Mutations in a minibinder against a DUF2283 domain-containing protein

The binder covered a surface of β-strands and adjoining loops on its target, a DUF2283 domain-containing protein from Gemmatimonadota. Acidic side chains were scattered across this surface among aliphatic and aromatic ones. All structures and binding effects described here were inferred by computation, not observed in experiments.

Target sequence: MTGAPAPVDYRWDEDTDILSAQMGEARAGRSQSVDVEGRDGSWLIIDVADERIRGVEVAVWPTVRKRADLKPPDPVPSARVKVGREEAVSPLSAVEVDLPVLAESDPAERTIHFRLGRGREVRTVRIAREILLDIDTRDRLAGVWLLNVPPFPDAP

Starting binder sequence: SRRDRYKNLSPEERQRLMQEYRSVVRRARRERGPQNYTPEERQRLRDLAEMLWGPDFRDDHRQ

A model of the two together, with the target as the first chain:
């Protein structure tokens, strides 16, 4: 059942700095979203359809710290992360609010990592060609990696 | 100065502006999916961002 990881369609909105990273066609009314709202007012939106994560949107950026040594784990196993509607088995809750959010990037801003909540032991899995997730020991979402992020361009 | 005014938003004013920002984004996403803003929505988001984070918010938010 496992195929090659899905490609990621990145889009910047130059006017608002909103970054969208989508796996496949996003359709209005066909997905649920999980809000990750940081204590600093940052806001990430995780799109879920068919019990799977389909995309991530950075609607309000946290402060991003530059780190010359930032690299994702290597190798990273691929996984199909199932997002259930039942809290006991889902790595995501329906709403994630008031979390500490730490964002870091390499100097070129091609790799961006968001840590959701306190630093803790995680395993990292690949859900798309350019999207990795950190999952903690209780199977909750602890981080998001965006890879090969395009430079901030003119809006399409 | 005008710059100093937006830096001094009360917590209540900031919350109201943030609620409106979120409302515009959620509505656009519900109606058209991610990253599909009308020109009116895009302008409103830009106006809100300038009120929340100042006229140079794009430069400040680009890391």

In the 63-residue starting design, helix 1 lay against the target's strands. A connecting loop, helix 2 and a C-terminal tail reached the region around target residues 11–20. Each variant was built on and compared with the running best, initially the starting design. Residues belong to the binder unless assigned to the target.

1. With R30H and G33D, predicted affinity was lower, and neither mutation was kept. Arg30, in helix 1, and Gly33, in the connecting loop, had only grazed the target near its Ala28, and their replacements made no lasting contact. Nearby, Gln35 lost its hydrogen bonds to the backbone of target Arg11 and Ile18. Glycine permits backbone angles that other residues resist, so replacing it may have disturbed the loop.

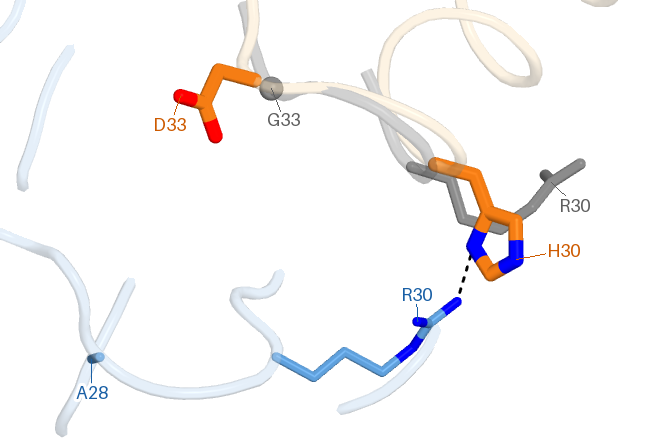
R30H and G33D near target Ala28 and Arg30, with old side chains in gray, new ones in orange and target residues in blue. Here and below, any dashes link polar atoms that lie close in one sampled model; some don't hold up in repeat predictions, and the text doesn't count them.

2. P34A with R46K was predicted to be harmless but brought no gain, and the starting design remained the running best. Pro34, in the connecting loop, had rested against target Gln22 and Ala26, whereas the smaller alanine only skimmed the surface. In helix 2, Lys46 sat closer against target Asp15 than arginine had. The proline contacts appeared dispensable, although gains elsewhere could have masked a cost.

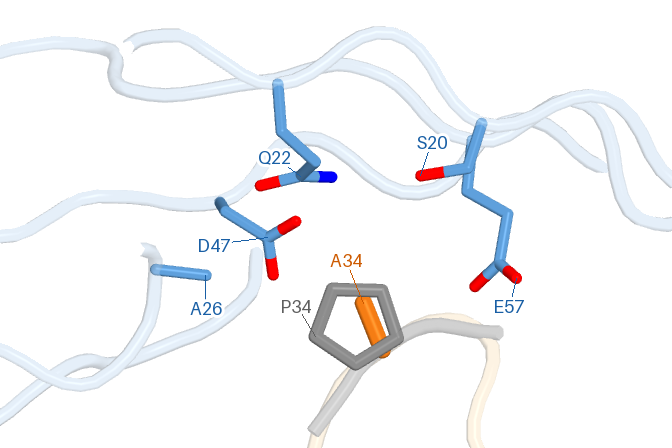
P34A with target Ser20, Gln22, Ala26, Asp47 and Glu57.

3. L45H and H61D together were predicted to diminish binding greatly and were discarded. In helix 2, His45 still lay against target Thr16, as the less polar leucine had. In the tail, His61 had lightly touched target Asp17, and Asp61 now placed a negative charge beside that carboxylate. Repulsion was a plausible cause, though the loss of leucine may also have mattered.

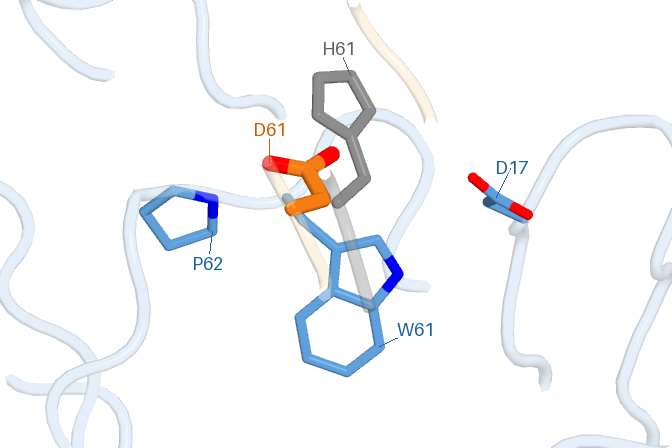
H61D with target Asp17, Trp61 and Pro62.

4. Predicted affinity was essentially unchanged by R30A and R42K, which were not adopted. Ala30 gave up only a marginal contact. Arg42, in helix 2, had lain against target Asp13 and Asp15 and formed a salt bridge with the former, and Lys42 bridged to both. Either basic side chain seemed to suit this acidic turn.

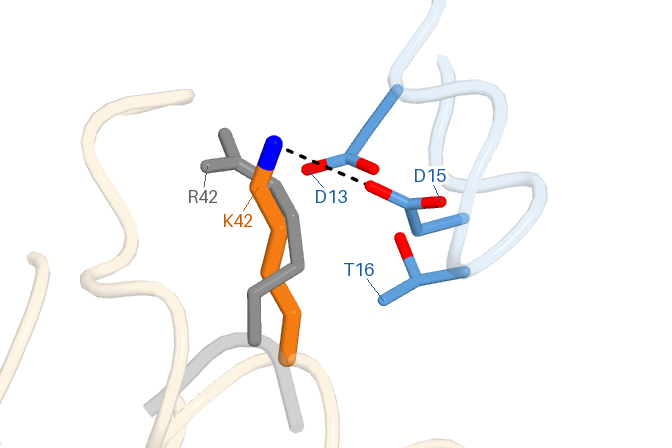
R42K with target Asp13, Asp15 and Thr16.

5. The variant carrying Y37F and Q63N came out level in the prediction, leaving the running best in place. In the connecting loop, phenylalanine preserved the contact of Tyr37 with target Ile18, which needed no hydroxyl group. At the C-terminus, asparagine touched the target near its Val64 as loosely as glutamine had.

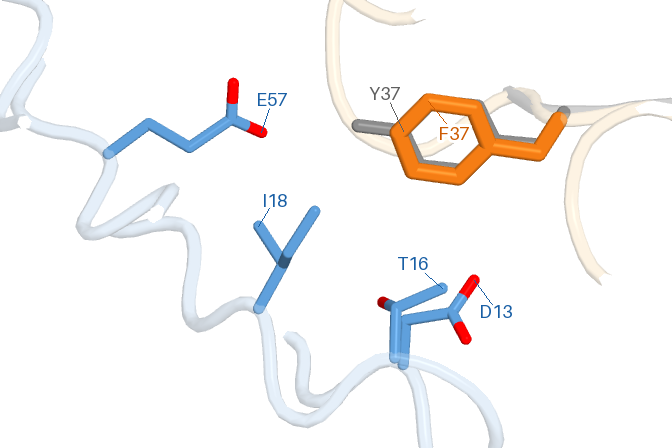
Y37F with target Asp13, Thr16, Ile18 and Glu57.

6. R29H with Q35W came out far behind in the prediction and was dropped. Arg29, in helix 1, had lain over target Ile45 and formed salt bridges with target Asp47 and Glu57. The shorter, mostly uncharged histidine offered only hydrogen bonds to those acids. Trp35 spread over target residues 11–13 but lacked the hydrogen bonds that Gln35 had made to the target backbone. Either loss could have accounted for the result.

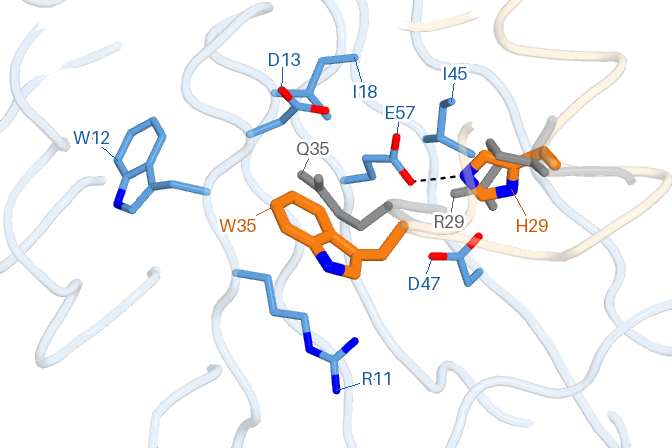
Q35W and R29H with target Arg11, Trp12, Asp13, Ile18, Ile45, Asp47 and Glu57.

7. R42V and R58A were predicted to be harmless as a pair, but were not carried forward. Val42 kept contact with target Asp15 and lost the salt bridge to target Asp13. In the tail, Ala58 still touched target Asp17 but lacked the arginine's hydrogen bond to the backbone of target Glu14. Neither arginine seemed essential, although new bonds from His61 to target Asp17 and from Arg62 to target Glu109 may have compensated.

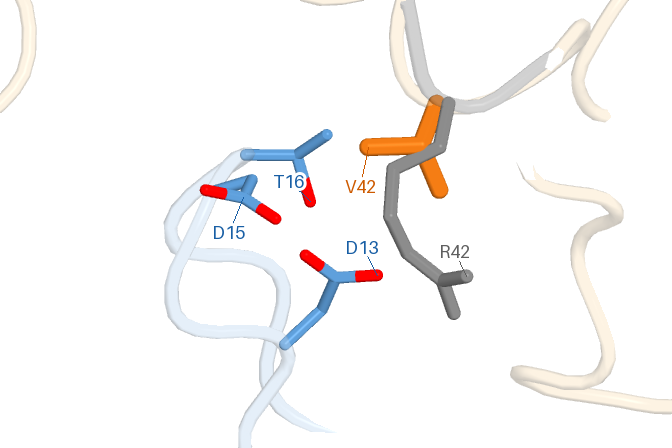
R42V with target Asp13, Asp15 and Thr16.

8. Predicted affinity was much lower with R29F and R32T, so the running best stood. Phe29 covered target Ile45 and its neighbours, but set a nonpolar ring against target Asp47 and Glu57 where arginine had balanced their charge. At the end of helix 1, Thr32 lost only a glancing contact with target Ala28. The missing salt bridges were therefore the likelier cause.

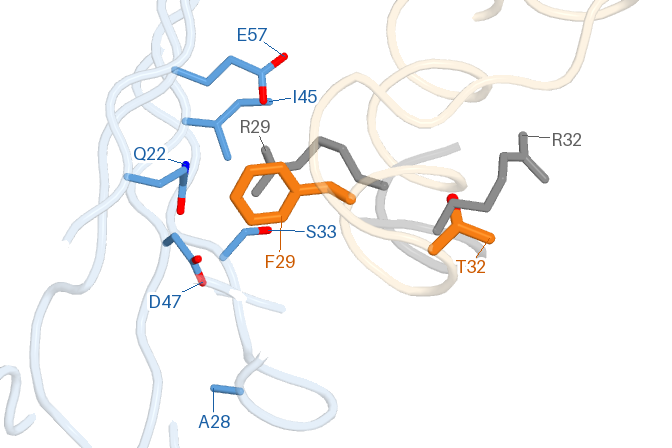
R29F and R32T with target Gln22, Ala28, Ser33, Ile45, Asp47 and Glu57.

9. The combination of R29E and R30I was predicted to be very harmful and was rejected. Glu29 put a carboxylate next to target Asp47 and Glu57, turning attraction into repulsion. A new backbone hydrogen bond between Ile30 and target Gly29 evidently did not make up for it. Histidine, phenylalanine and glutamate at position 29 had each accompanied a large predicted loss, with a different partner mutation every time, which pointed to a need for positive charge there.

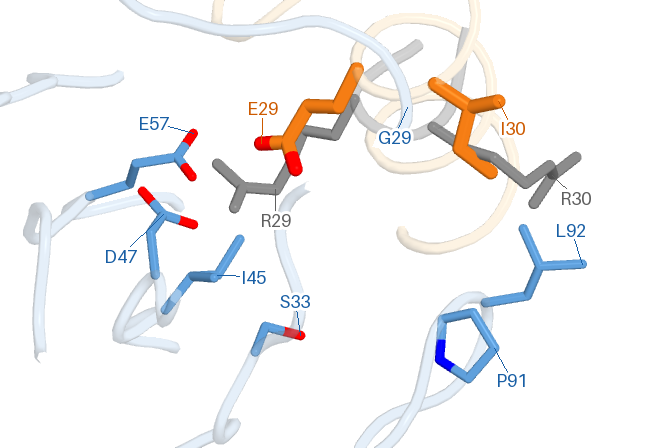
R29E and R30I with target Gly29, Ser33, Ile45, Asp47 and Glu57.

10. Q35N and H61W were predicted to boost binding, and this variant became the running best. The shorter Asn35 retained the hydrogen bonds to the backbone of target Arg11 and Ile18, and a backbone hydrogen bond now also linked it to target Glu57. Where His61 had scarcely reached the surface, the binder's new tryptophan settled against target Trp12, Trp61 and Val64. It also hydrogen-bonded to target Asp17 and, through the main chain, to target Val64. A large ring with a hydrogen-bond donor plausibly suited this aromatic site with an acid at its edge, but the two mutations were not tested apart.

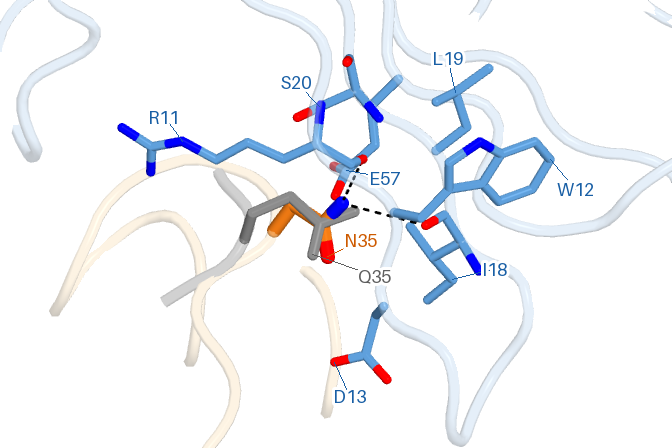
Q35N with target Arg11, Trp12, Asp13, Ile18, Leu19, Ser20 and Glu57.

11. With R22K and F57W added, predicted affinity was higher, and both were carried forward. In helix 1, Lys22 reproduced the arginine's salt bridge to target Glu37 and its contact with target Trp43. In the tail, Phe57 had made no persistent contact in the running best, whereas the larger Trp57 reached target Thr16. That added surface may have helped, although the contacts changed too little to settle the cause.

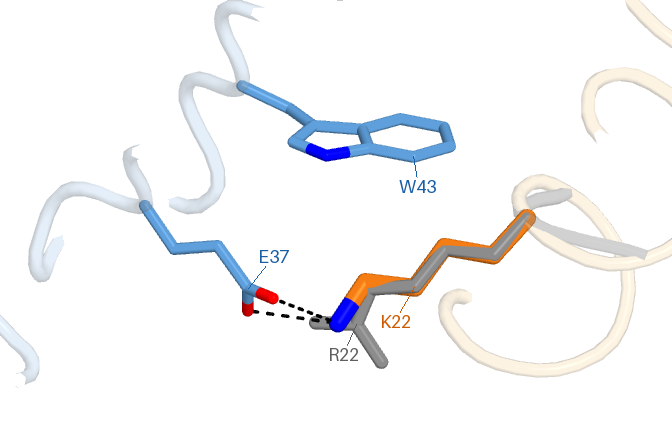
R22K with target Glu37 and Trp43.

12. P34L with R46K came out behind in the prediction and was not retained. Leu34 kept the proline's contact with target Gln22 but left target Ala26 and extended toward target Asp47, Gly55 and Glu57. Arg29 lost its salt bridge to target Glu57, and Lys46 lacked the one that Arg46 had by then formed with target Asp15. Since R46K had been tolerated alongside alanine at position 34, albeit in an earlier design, the bulkier leucine may have crowded the acidic site used by Arg29.

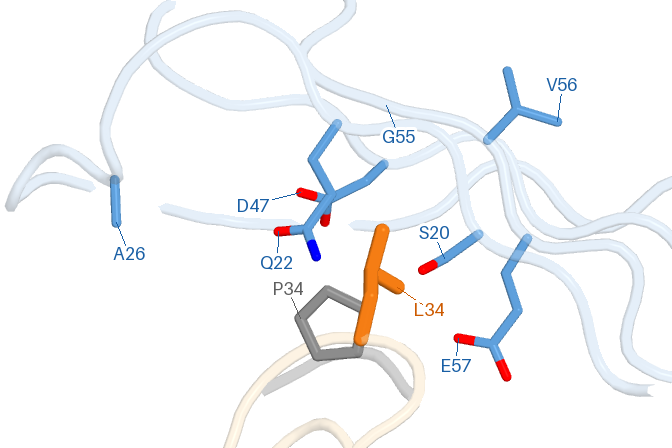
P34L with target Ser20, Gln22, Ala26, Asp47, Gly55 and Glu57.

13. The pair N36R and D59G was predicted to be helpful and gave a new running best. In the connecting loop, Arg36 lay against target Arg11, which asparagine had only brushed, and this pairing of positive charges did not readily explain a gain. Asp59 had made no regular contact, whereas Gly59 formed a backbone hydrogen bond to target Asp17. Gln63 also gained a main-chain hydrogen bond with target Val64. Removing an acid and adding flexibility may have let the tail fit this acidic region better.

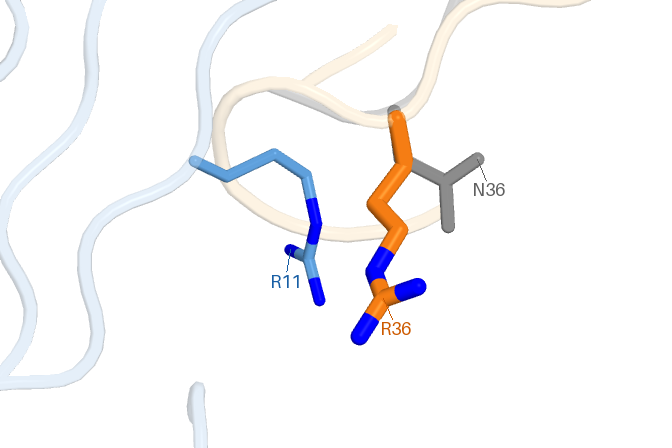
N36R with target Arg11.

14. Predicted affinity was far lower with R42Y and R62Y, and both were set aside. Tyr42 replaced the salt bridge to target Asp13 with a hydrogen bond. In the tail, Tyr62 kept the arginine's contact with target Phe152 and added target Trp61 and Val64, but lost the salt bridge to target Glu109. Because valine had been tolerated at position 42, lost charge there seemed an insufficient explanation. The change at position 62, or the bulk of Tyr42, was more suspect.

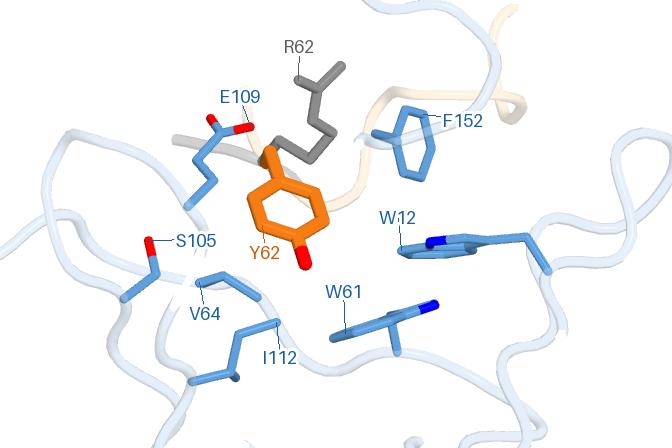
R62Y with target Trp12, Trp61, Val64, Glu109 and Phe152.

15. K22E and R46Y left predicted affinity about the same and were not adopted. Glu22 still lay against target Trp43, but now faced target Glu37 with a matching charge. Tyr46 lost the salt bridge to target Asp15, which Arg42 took over. The contacts did not explain why the charge reversal was tolerated, but neither original salt bridge appeared critical.

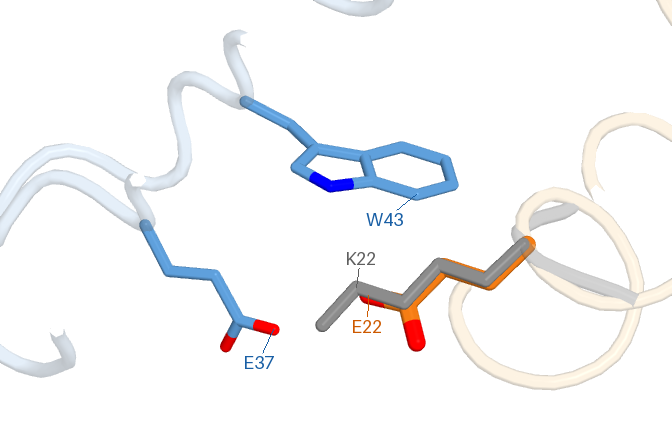
K22E with target Glu37 and Trp43.

16. Y21R with V25I, both in helix 1, was predicted to be neutral, and the running best was unchanged. Like the tyrosine, Arg21 hydrogen-bonded to the backbone of target Ala59 and rested on target Val60. Ile25 kept the valine's contact with target Trp43 and also reached target Ile18. Each replacement preserved the role of the original, which probably explained the tolerance.

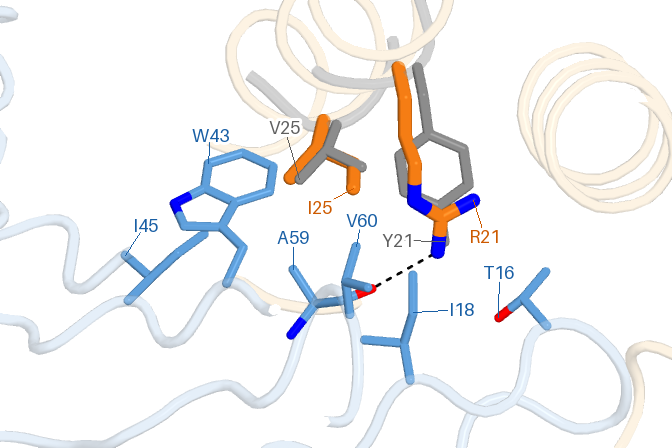
Y21R and V25I with target Thr16, Ile18, Trp43, Ile45, Ala59 and Val60.

17. The variant with R36K and R42Q finished even with the running best in the prediction and did not replace it. Lys36 largely withdrew from target Arg11. Gln42 stayed against target Asp13 and Asp15, with a hydrogen bond to the former in place of the salt bridge. This again suggested that position 42 did not require a charge, and that close contact with target Arg11 from position 36 added little.

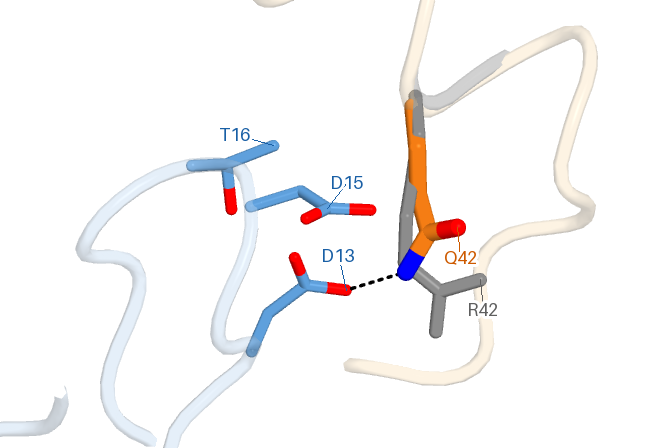
R42Q with target Asp13, Asp15 and Thr16.

18. R36Y together with R62L was predicted to diminish binding and was discarded. Tyr36 maintained contact with target Arg11 without the opposing positive charge. Leu62 lay against target Trp12 and Trp61, giving up the arginine's salt bridge to target Glu109 and its contact with target Phe152. Elsewhere in the tail, Gly59 lost its hydrogen bond to target Asp17. As with variant 14, the result suggested that Arg62 helped to position the tail, although no variant changed it alone.

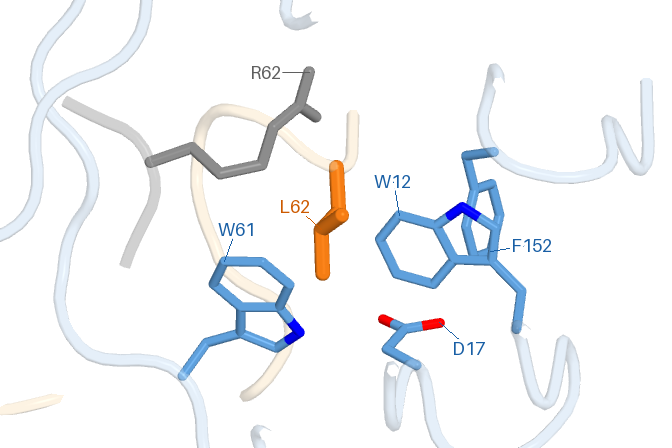
R62L with target Trp12, Asp17, Trp61 and Phe152, with the old binder laid onto the new pose.

19. Y37R and Q63M made no appreciable difference to predicted affinity and were not kept. Arg37 stayed against target Ile18 and traded the tyrosine's hydrogen bond to target Glu57 for salt bridges with that residue and target Asp13. Met63 preserved the main-chain bond to target Val64 and the contact with target Thr63, while also reaching target Arg65. The added contacts brought no net benefit, perhaps because Asn35 lost its hydrogen bond to the backbone of target Ile18.

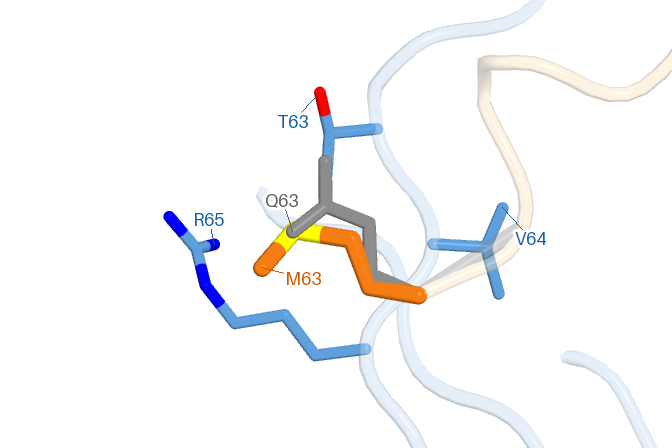
Q63M with target Thr63, Val64 and Arg65.

The overall best was variant 13, which carried R22K, Q35N, N36R, F57W, D59G and H61W. It came out far ahead of the starting design in the prediction, and its interface was modelled with confidence.

Final binder sequence: SRRDRYKNLSPEERQRLMQEYKSVVRRARRERGPNRYTPEERQRLRDLAEMLWGPDWRGDWRQ

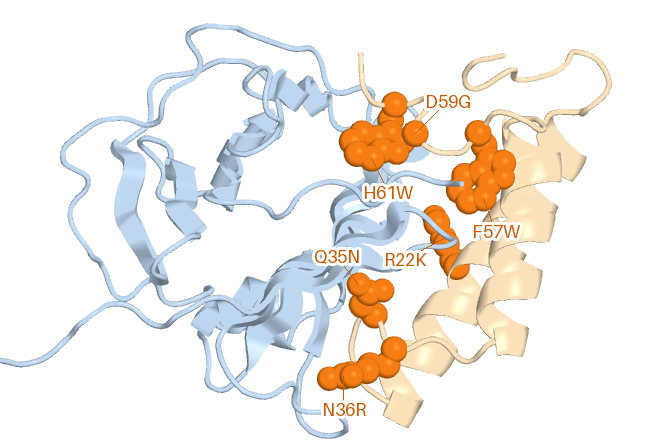
The whole final complex, with the target in pale blue, the binder in pale orange and side chains that differ from the start as orange spheres.

Because mutations came in pairs, the preferences of individual positions were inferences. The predictions most clearly favored arginine at position 29, lying over target Ile45 and pairing with target Asp47 and Glu57. In the connecting loop, they favored a small amide at position 35 that could hydrogen-bond to the backbone of target Arg11 and Ile18, with glycine at 33 and proline or alanine at 34. In the tail, they favored tryptophan at 61 against the target's aromatic residues and arginine at 62 beside target Glu109, along with tryptophan at 57 and glycine at 59.

Other positions were more permissive. Tyrosine or arginine at 21 covered target Val60, valine or isoleucine at 25 covered target Trp43, and tyrosine, phenylalanine or arginine at 37 covered target Ile18. Positive charge appeared optional at 22, 42 and 46, so the predictions did not reward every salt bridge to this acidic surface. They disfavored variants with an acid at 29, 33 or 61, an uncharged residue at 29 or 62, or a bulky side chain at 34 or 35.